Side-chain changes in a minibinder against a Streptomyces ApeI dehydratase-like protein

The target is an ApeI dehydratase-like domain-containing protein from Streptomyces.

Target sequence, possibly a single domain: MSVAFATPLNRTVQTLERRPDGATTRLTVGADEQVFRGHYPDFPIFPGVCLVETVHHAALANPPAEEGQPVLTAVESVRFLSPVFPDDEVTVELEWKLKAGAWKAHAALSTPRGRTAQIRLGYELREAT

Starting binder sequence: GYHLRVTPEEVKKIFEKGKEIVPKLYKEFKKQGKSSEKEFREFIREVLKKEPELALLIGVPPQ

Predicted structure:
Amino acid sequence: MSVAFATPLNRTVQTLERRPDGATTRLTVGADEQVFRGHYPDFPIFPGVCLVETVHHAALANPPAEEGQPVLTAVESVRFLSPVFPDDEVTVELEWKLKAGAWKAHAALSTPRGRTAQIRLGYELREAT
Amino acid sequence: GYHLRVTPEEVKKIFEKGKEIVPKLYKEFKKQGKSSEKEFREFIREVLKKEPELALLIGVPPQ
């Protein structure tokens, strides 16, 4: 985990559908996630940085090109719309956009209750060794 | 909604500061003698009015 913002997630982001310009992924936020122990006792809420990490994992699993490795260079926008709770299934609708030689990952996050966040990340593709 | 533009390293610093901030906020809430989820969400809303960047730690909209 080369760019870990938060406590590692207990579960792996699962790709449900891969498209040439994006993907749909899913993460079930387990009630046993270590982050809930302190955030907050009695009122567990999945931290915002963990949602950013969820999108980052989705992007790494579904890179925008066949060659090169995406390297996160910026968190360009994060908009929180509603909280995510234990046992929620978070779905990420990921779209890749190429602008001025840089790749942007645009993510819309939701649960069965509705939209939870909109996150935009900036990447550079770098050659693998 | 709330918009944030930061580098990955700034996010990392916010998270590290959160190790102190998160328990401090909970302690401040409990000092008010309140205990309901509604009261907690109102407390967090007031915190986010003053420090909107903490939305990244808490994971809720500022309003």

All structures and outcomes here are computed predictions, untested by experiment.

1. What happens when the binder has isoleucine in place of Arg5 and tryptophan in place of Glu37? The pair is predicted to be neutral, so the starting design remains the baseline. Glu37, in helix 2, rests against the target's Phe43, and tryptophan extends that contact to Pro44, Ile45 and Phe85. Loop residue 5, meanwhile, nearly loses touch with the target's Glu76. The effects may cancel, or both may be small.

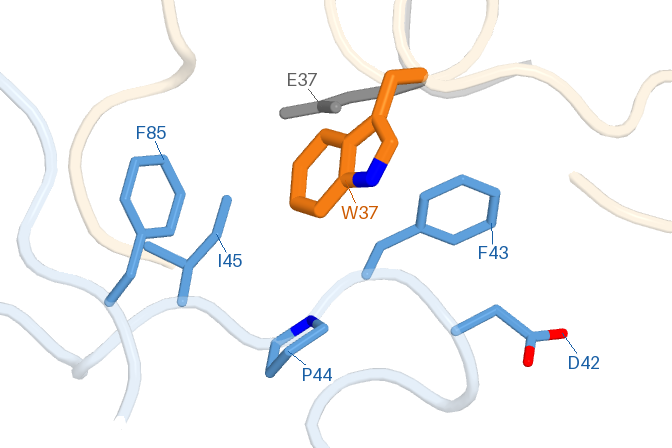
Tryptophan in place of Glu37, with the old side chain gray, the new one orange, and target residues Asp42, Phe43, Pro44, Ile45 and Phe85 blue. In every panel, a dashed line is a polar contact in that particular model; the text goes by what most predictions agree on, which may be fewer bonds.

2. How does serine in place of Leu56 fare in the binder's helix 3? It underperforms in silico and is dropped. Leucine lies against the target's Val49 and Phe80 while its backbone hydrogen-bonds to Gly48 and Val49. The variant cannot be placed reliably on the target, but a small polar side chain probably fills this greasy site poorly.

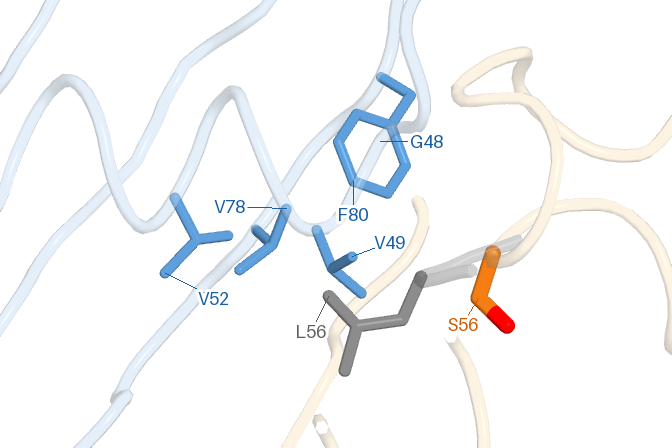
Serine in place of Leu56, near target residues Gly48, Val49, Val52, Val78 and Phe80.

3. What does proline in place of Gly59 do in the binder's last loop? It is predicted to be beneficial, and this variant becomes the baseline. Glycine only skims the surface, whereas proline settles against the target's Ile45, Pro47, Gly48 and Phe80. Nearby, binder Ile58 gains contact with target Tyr40, though binder Val60 loosens from target Ile45. The ring plausibly adds nonpolar surface while stiffening the loop.

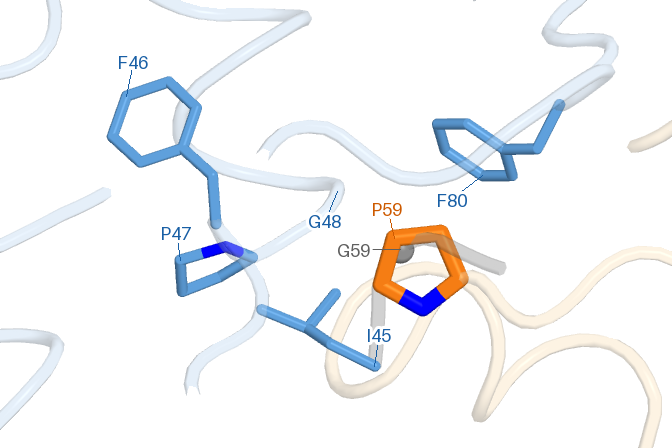
Proline in place of Gly59, with target residues Ile45, Phe46, Pro47, Gly48 and Phe80.

4. What follows from alanine in place of Val6 together with proline in place of Leu57? The result is a large predicted loss, and the baseline stands. Binder Val6 touches target Val75 and pairs with its backbone, while binder Leu57 hydrogen-bonds through its backbone to target His39. No dependable bound arrangement emerges for the variant. Alanine offers less surface and proline may distort helix 3, so either could be responsible.

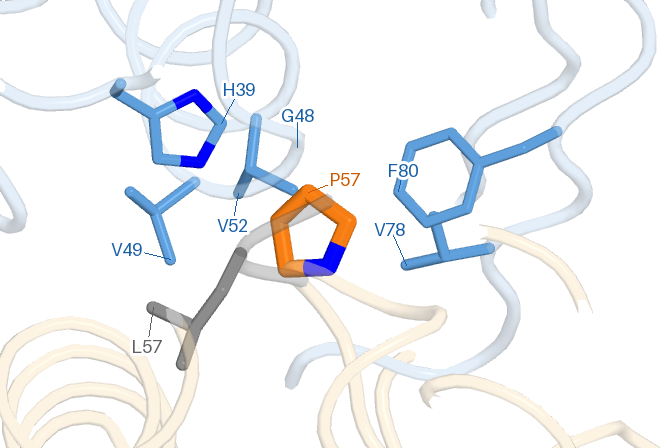
Proline in place of Leu57, overlaid on the earlier design's pose near target residues His39, Gly48, Val49 and Phe80.

5. How does the binder respond to tryptophan in place of Val22, leucine in place of Glu37 and lysine in place of Leu57? It comes out far behind in the prediction, and the set is discarded. In the baseline, Val22 of helix 1 meets the target's His39 and Tyr40, Glu37 meets its Phe43, and Leu57 bonds to its His39. The variant's placement is uncertain. Bulk or charge near target His39 may be unwelcome, but no single change can be blamed.

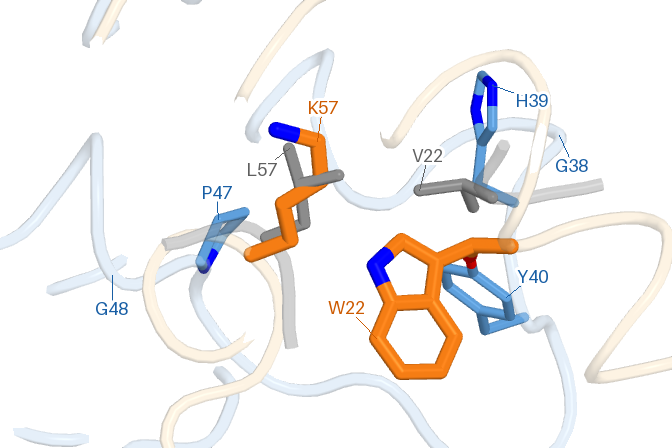
Tryptophan in place of Val22 and lysine in place of Leu57, near target residues Gly38, His39, Tyr40, Pro47 and Gly48.

6. What is the effect of aspartate in place of Glu9 in the binder's helix 1? It is predicted to be tolerated, with no advantage, and Glu9 stays. Neither residue keeps a lasting contact with the target, and the charge is the same.

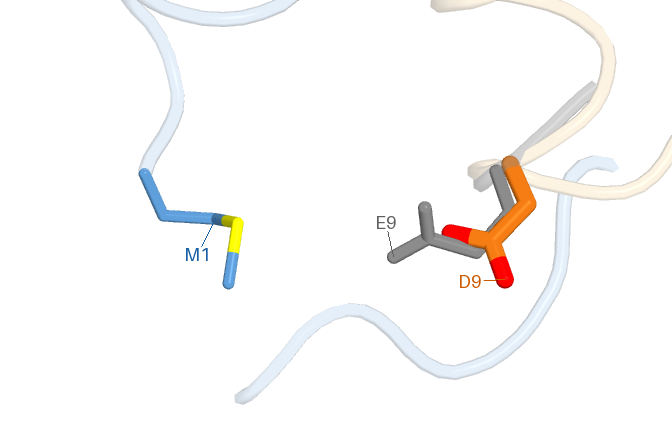
Aspartate in place of Glu9, with the target's Met1.

7. How about aspartate in place of Pro62, in the binder's tail? The change is predicted to be deleterious to this baseline and is not kept. Neither residue steadily touches the target, so direct contacts do not explain the result. Elsewhere, binder residues 2 to 4 lose hydrogen bonds to the target's Ser77, Val78 and Phe80, while gaining a backbone bond to Ser77.

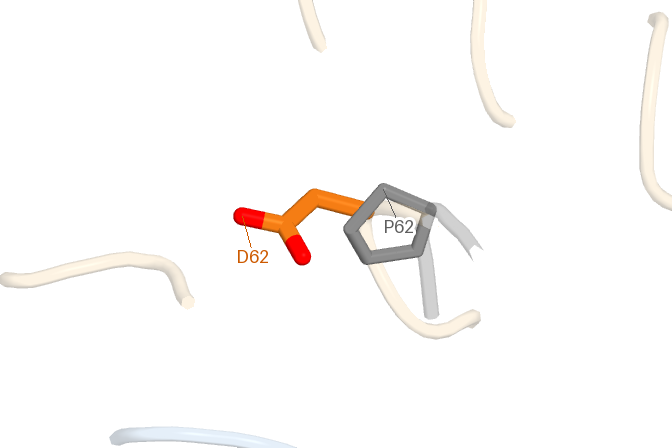
Aspartate in place of Pro62, with no target residue close enough to draw.

8. What comes of tryptophan in place of Phe15 in the binder's helix 1? This variant outperforms the baseline in silico and replaces it. Phenylalanine contacts the target's Phe5, Ala6 and Val49. Tryptophan keeps these, reaches Val35, His39 and Pro47, and hydrogen-bonds to the backbone of Phe5. The larger ring seems to fill this mostly nonpolar hollow more completely.

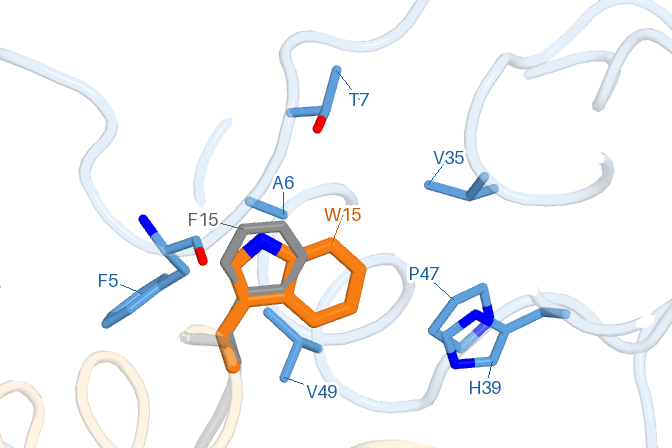
Tryptophan in place of Phe15, among target residues Phe5, Ala6, Val35, His39, Pro47 and Val49.

9. What if the binder's loops carry tyrosine in place of Arg5, phenylalanine in place of Ile58 and phenylalanine in place of Val60? Together they give a predicted gain, and all are carried forward. Arg5 hydrogen-bonds to the backbone of target Glu76, whereas tyrosine lies against target Ala74 and Glu76. Phe58 keeps isoleucine's contact with target Tyr40. Phe60 engages target Tyr40 and Ile45, where valine only brushes the latter. Broader aromatic packing may help, though the credit cannot be divided.

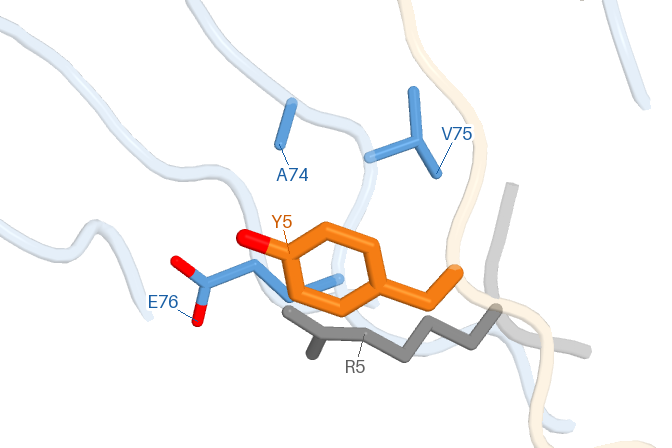
Tyrosine in place of Arg5, beside target residues Ala74, Val75 and Glu76.

10. How does tyrosine in place of Ser35 fare in the loop before the binder's helix 2? It is predicted to be strongly damaging, so serine stays. Both residues merely graze the target's Phe43, which leaves the size of the loss unexplained. Binder Pro8 and Lys12 lose contact with target Phe5, and binder Arg41 with target Pro83, suggesting a wider shift.

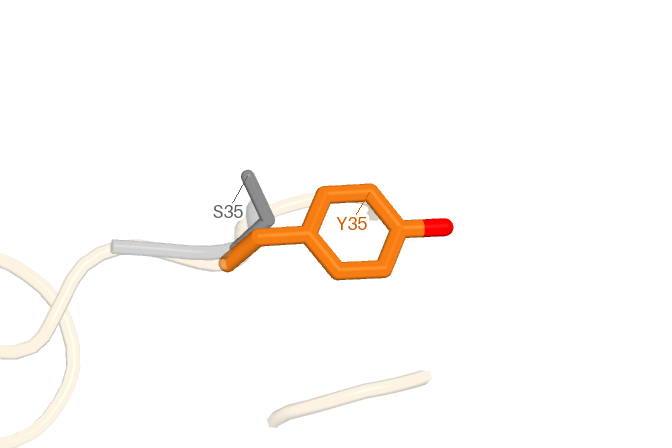
Tyrosine in place of Ser35, with no target residue near enough to show.

11. What results from lysine in place of Trp15, proline in place of Glu37 and isoleucine in place of Phe58? The variant underperforms by a wide margin in silico and is set aside. The replaced residues contact the target's hollow around Phe5 and Val49, its Phe43 and its Tyr40, respectively, and no trustworthy pose shows what their substitutes do. A charge in the nonpolar hollow is a plausible cause, but the other changes may contribute.

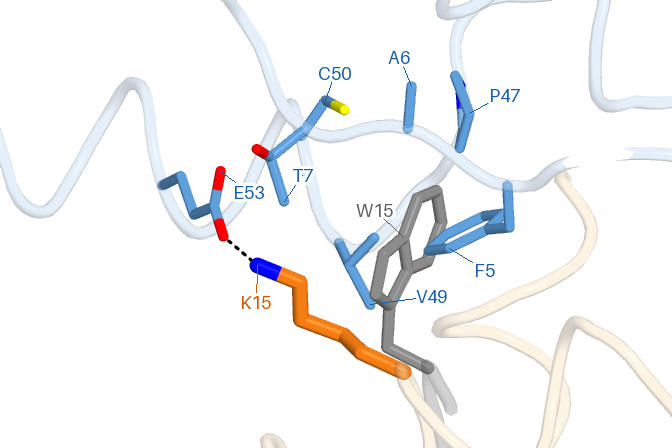
Lysine in place of Trp15, near target residues Phe5, Ala6, Pro47, Val49 and Glu53.

12. What does arginine in place of Lys12 do in the binder's helix 1? It comes out level in the prediction, and the baseline keeps lysine. Both long, positively charged side chains lean on the target's Phe5, apparently to similar effect.

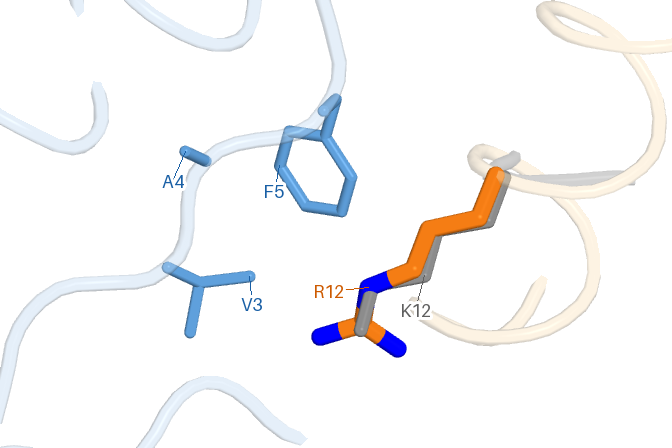
Arginine in place of Lys12, with target residues Val3, Ala4 and Phe5.

13. How do leucine in place of Glu37 and aspartate in place of Pro62 fare together? The pair is predicted to be advantageous and enters the baseline. Leucine keeps glutamate's contact with target Phe43 and adds the nonpolar Ile45 and Phe85. Aspartate just reaches target Phe80, and binder Leu4 and Tyr5 gain backbone bonds to target Glu76 and Val75. Asp62 alone is unfavorable in variant 7, which hints at leucine, but the baseline has since changed. Extra packing at position 37 also brings no net gain in variant 1, so the cause remains open.

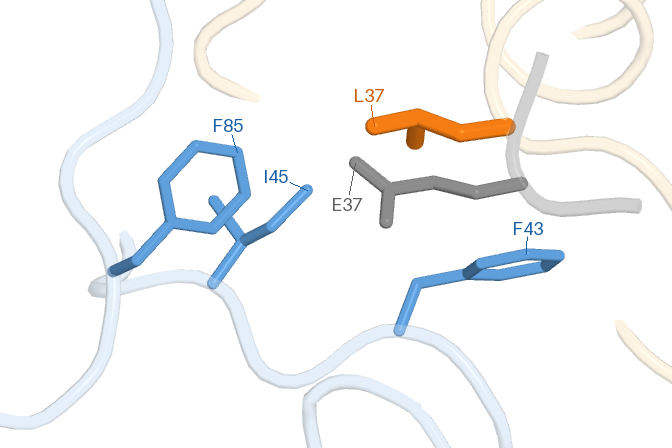
Leucine in place of Glu37, with target residues Phe43, Ile45 and Phe85.

14. What happens with phenylalanine in place of Tyr5 and arginine in place of Tyr26? This variant comes out behind in the prediction, and both tyrosines stay. Binder position 5 keeps the same contacts. Tyr26, in helix 1, nestles against the target's loop from Tyr40 to Phe43 and hydrogen-bonds to Asp42. Arginine forms a salt bridge with Asp42 but otherwise rests only on Pro41, and binder Phe60 loses target Tyr40. Lost ring packing is the likelier cause, although the changes are not tested separately.

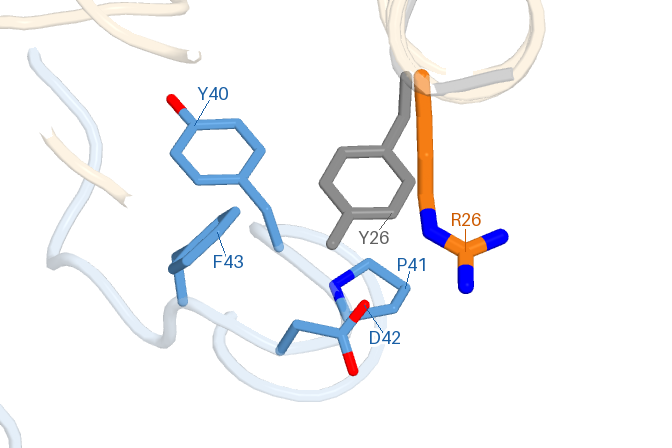
Arginine in place of Tyr26, with target residues Tyr40, Pro41, Asp42 and Phe43.

15. What is the effect of tyrosine in place of Ser36, just before the binder's helix 2? It is predicted to be neutral, leaving the baseline as it is. Despite its size, tyrosine makes only the same glancing contact with the target's Phe43 that serine does.

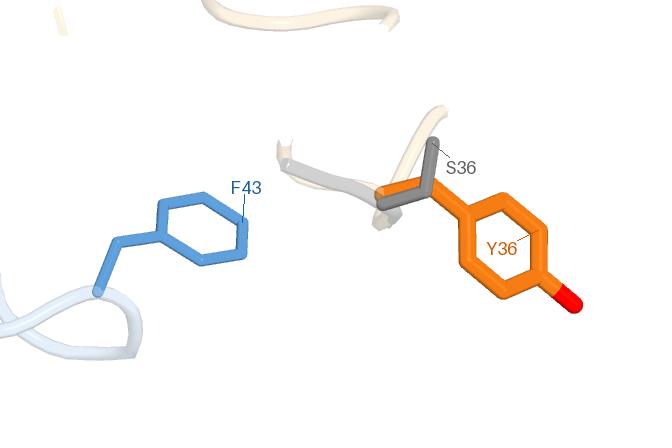
Tyrosine in place of Ser36, near the target's Phe43.

16. How does the binder respond to serine in place of Leu37? The change is predicted to be tolerated, without a gain, so leucine is retained. Serine still touches target Phe43 but gives up Ile45 and Phe85. Binder Tyr26 also loses target Tyr40, and binder Lys30 loses its salt bridge with target Asp42. Leucine's extra packing therefore appears dispensable in this baseline.

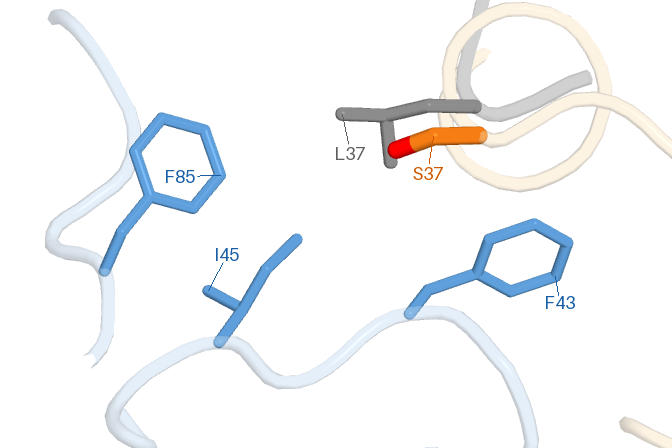
Serine in place of Leu37, with target residues Phe43, Ile45 and Phe85.

The best design overall is variant 13, which comes out far ahead of the start in the prediction and has a confidently modelled interface. It carries Tyr5, Trp15, Leu37, Phe58, Pro59, Phe60 and Asp62.

Final binder sequence: GYHLYVTPEEVKKIWEKGKEIVPKLYKEFKKQGKSSLKEFREFIREVLKKEPELALLFPFPDQ

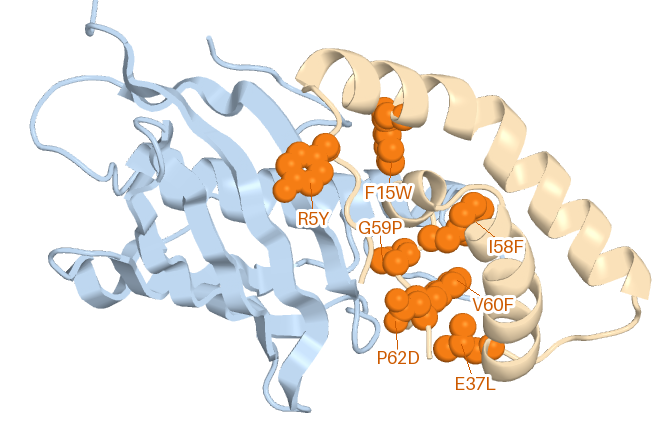
The whole final complex, with the target pale blue, the binder pale orange and the side chains that differ from the start as orange spheres.

The predictions favor a binder whose residues 2 to 6 pair, backbone to backbone, with the target's strand from Val75 to Val78, and whose nonpolar side chains cover the neighboring loops. The clearest preferences, each shown by a single change, are tryptophan at 15 for the hollow between target Phe5 and Val49, leucine over serine at 56 beside target Gly48 and Val49, and proline at 59 against target Pro47 and Phe80. Aromatic residues at binder positions 5, 26, 58 and 60, the last three gathered around target Tyr40, are supported only by combined changes.

Binder positions 9 and 12 accept conservative changes, 36 accepts a large ring, and 37 accommodates varied side chains, so more contact does not always mean a predicted gain. The predictions argue against tyrosine at 35 and, with less certainty about the individual cause, against positive charge at 15, 26 or 57, proline at 37 or 57, alanine at 6 and tryptophan at 22.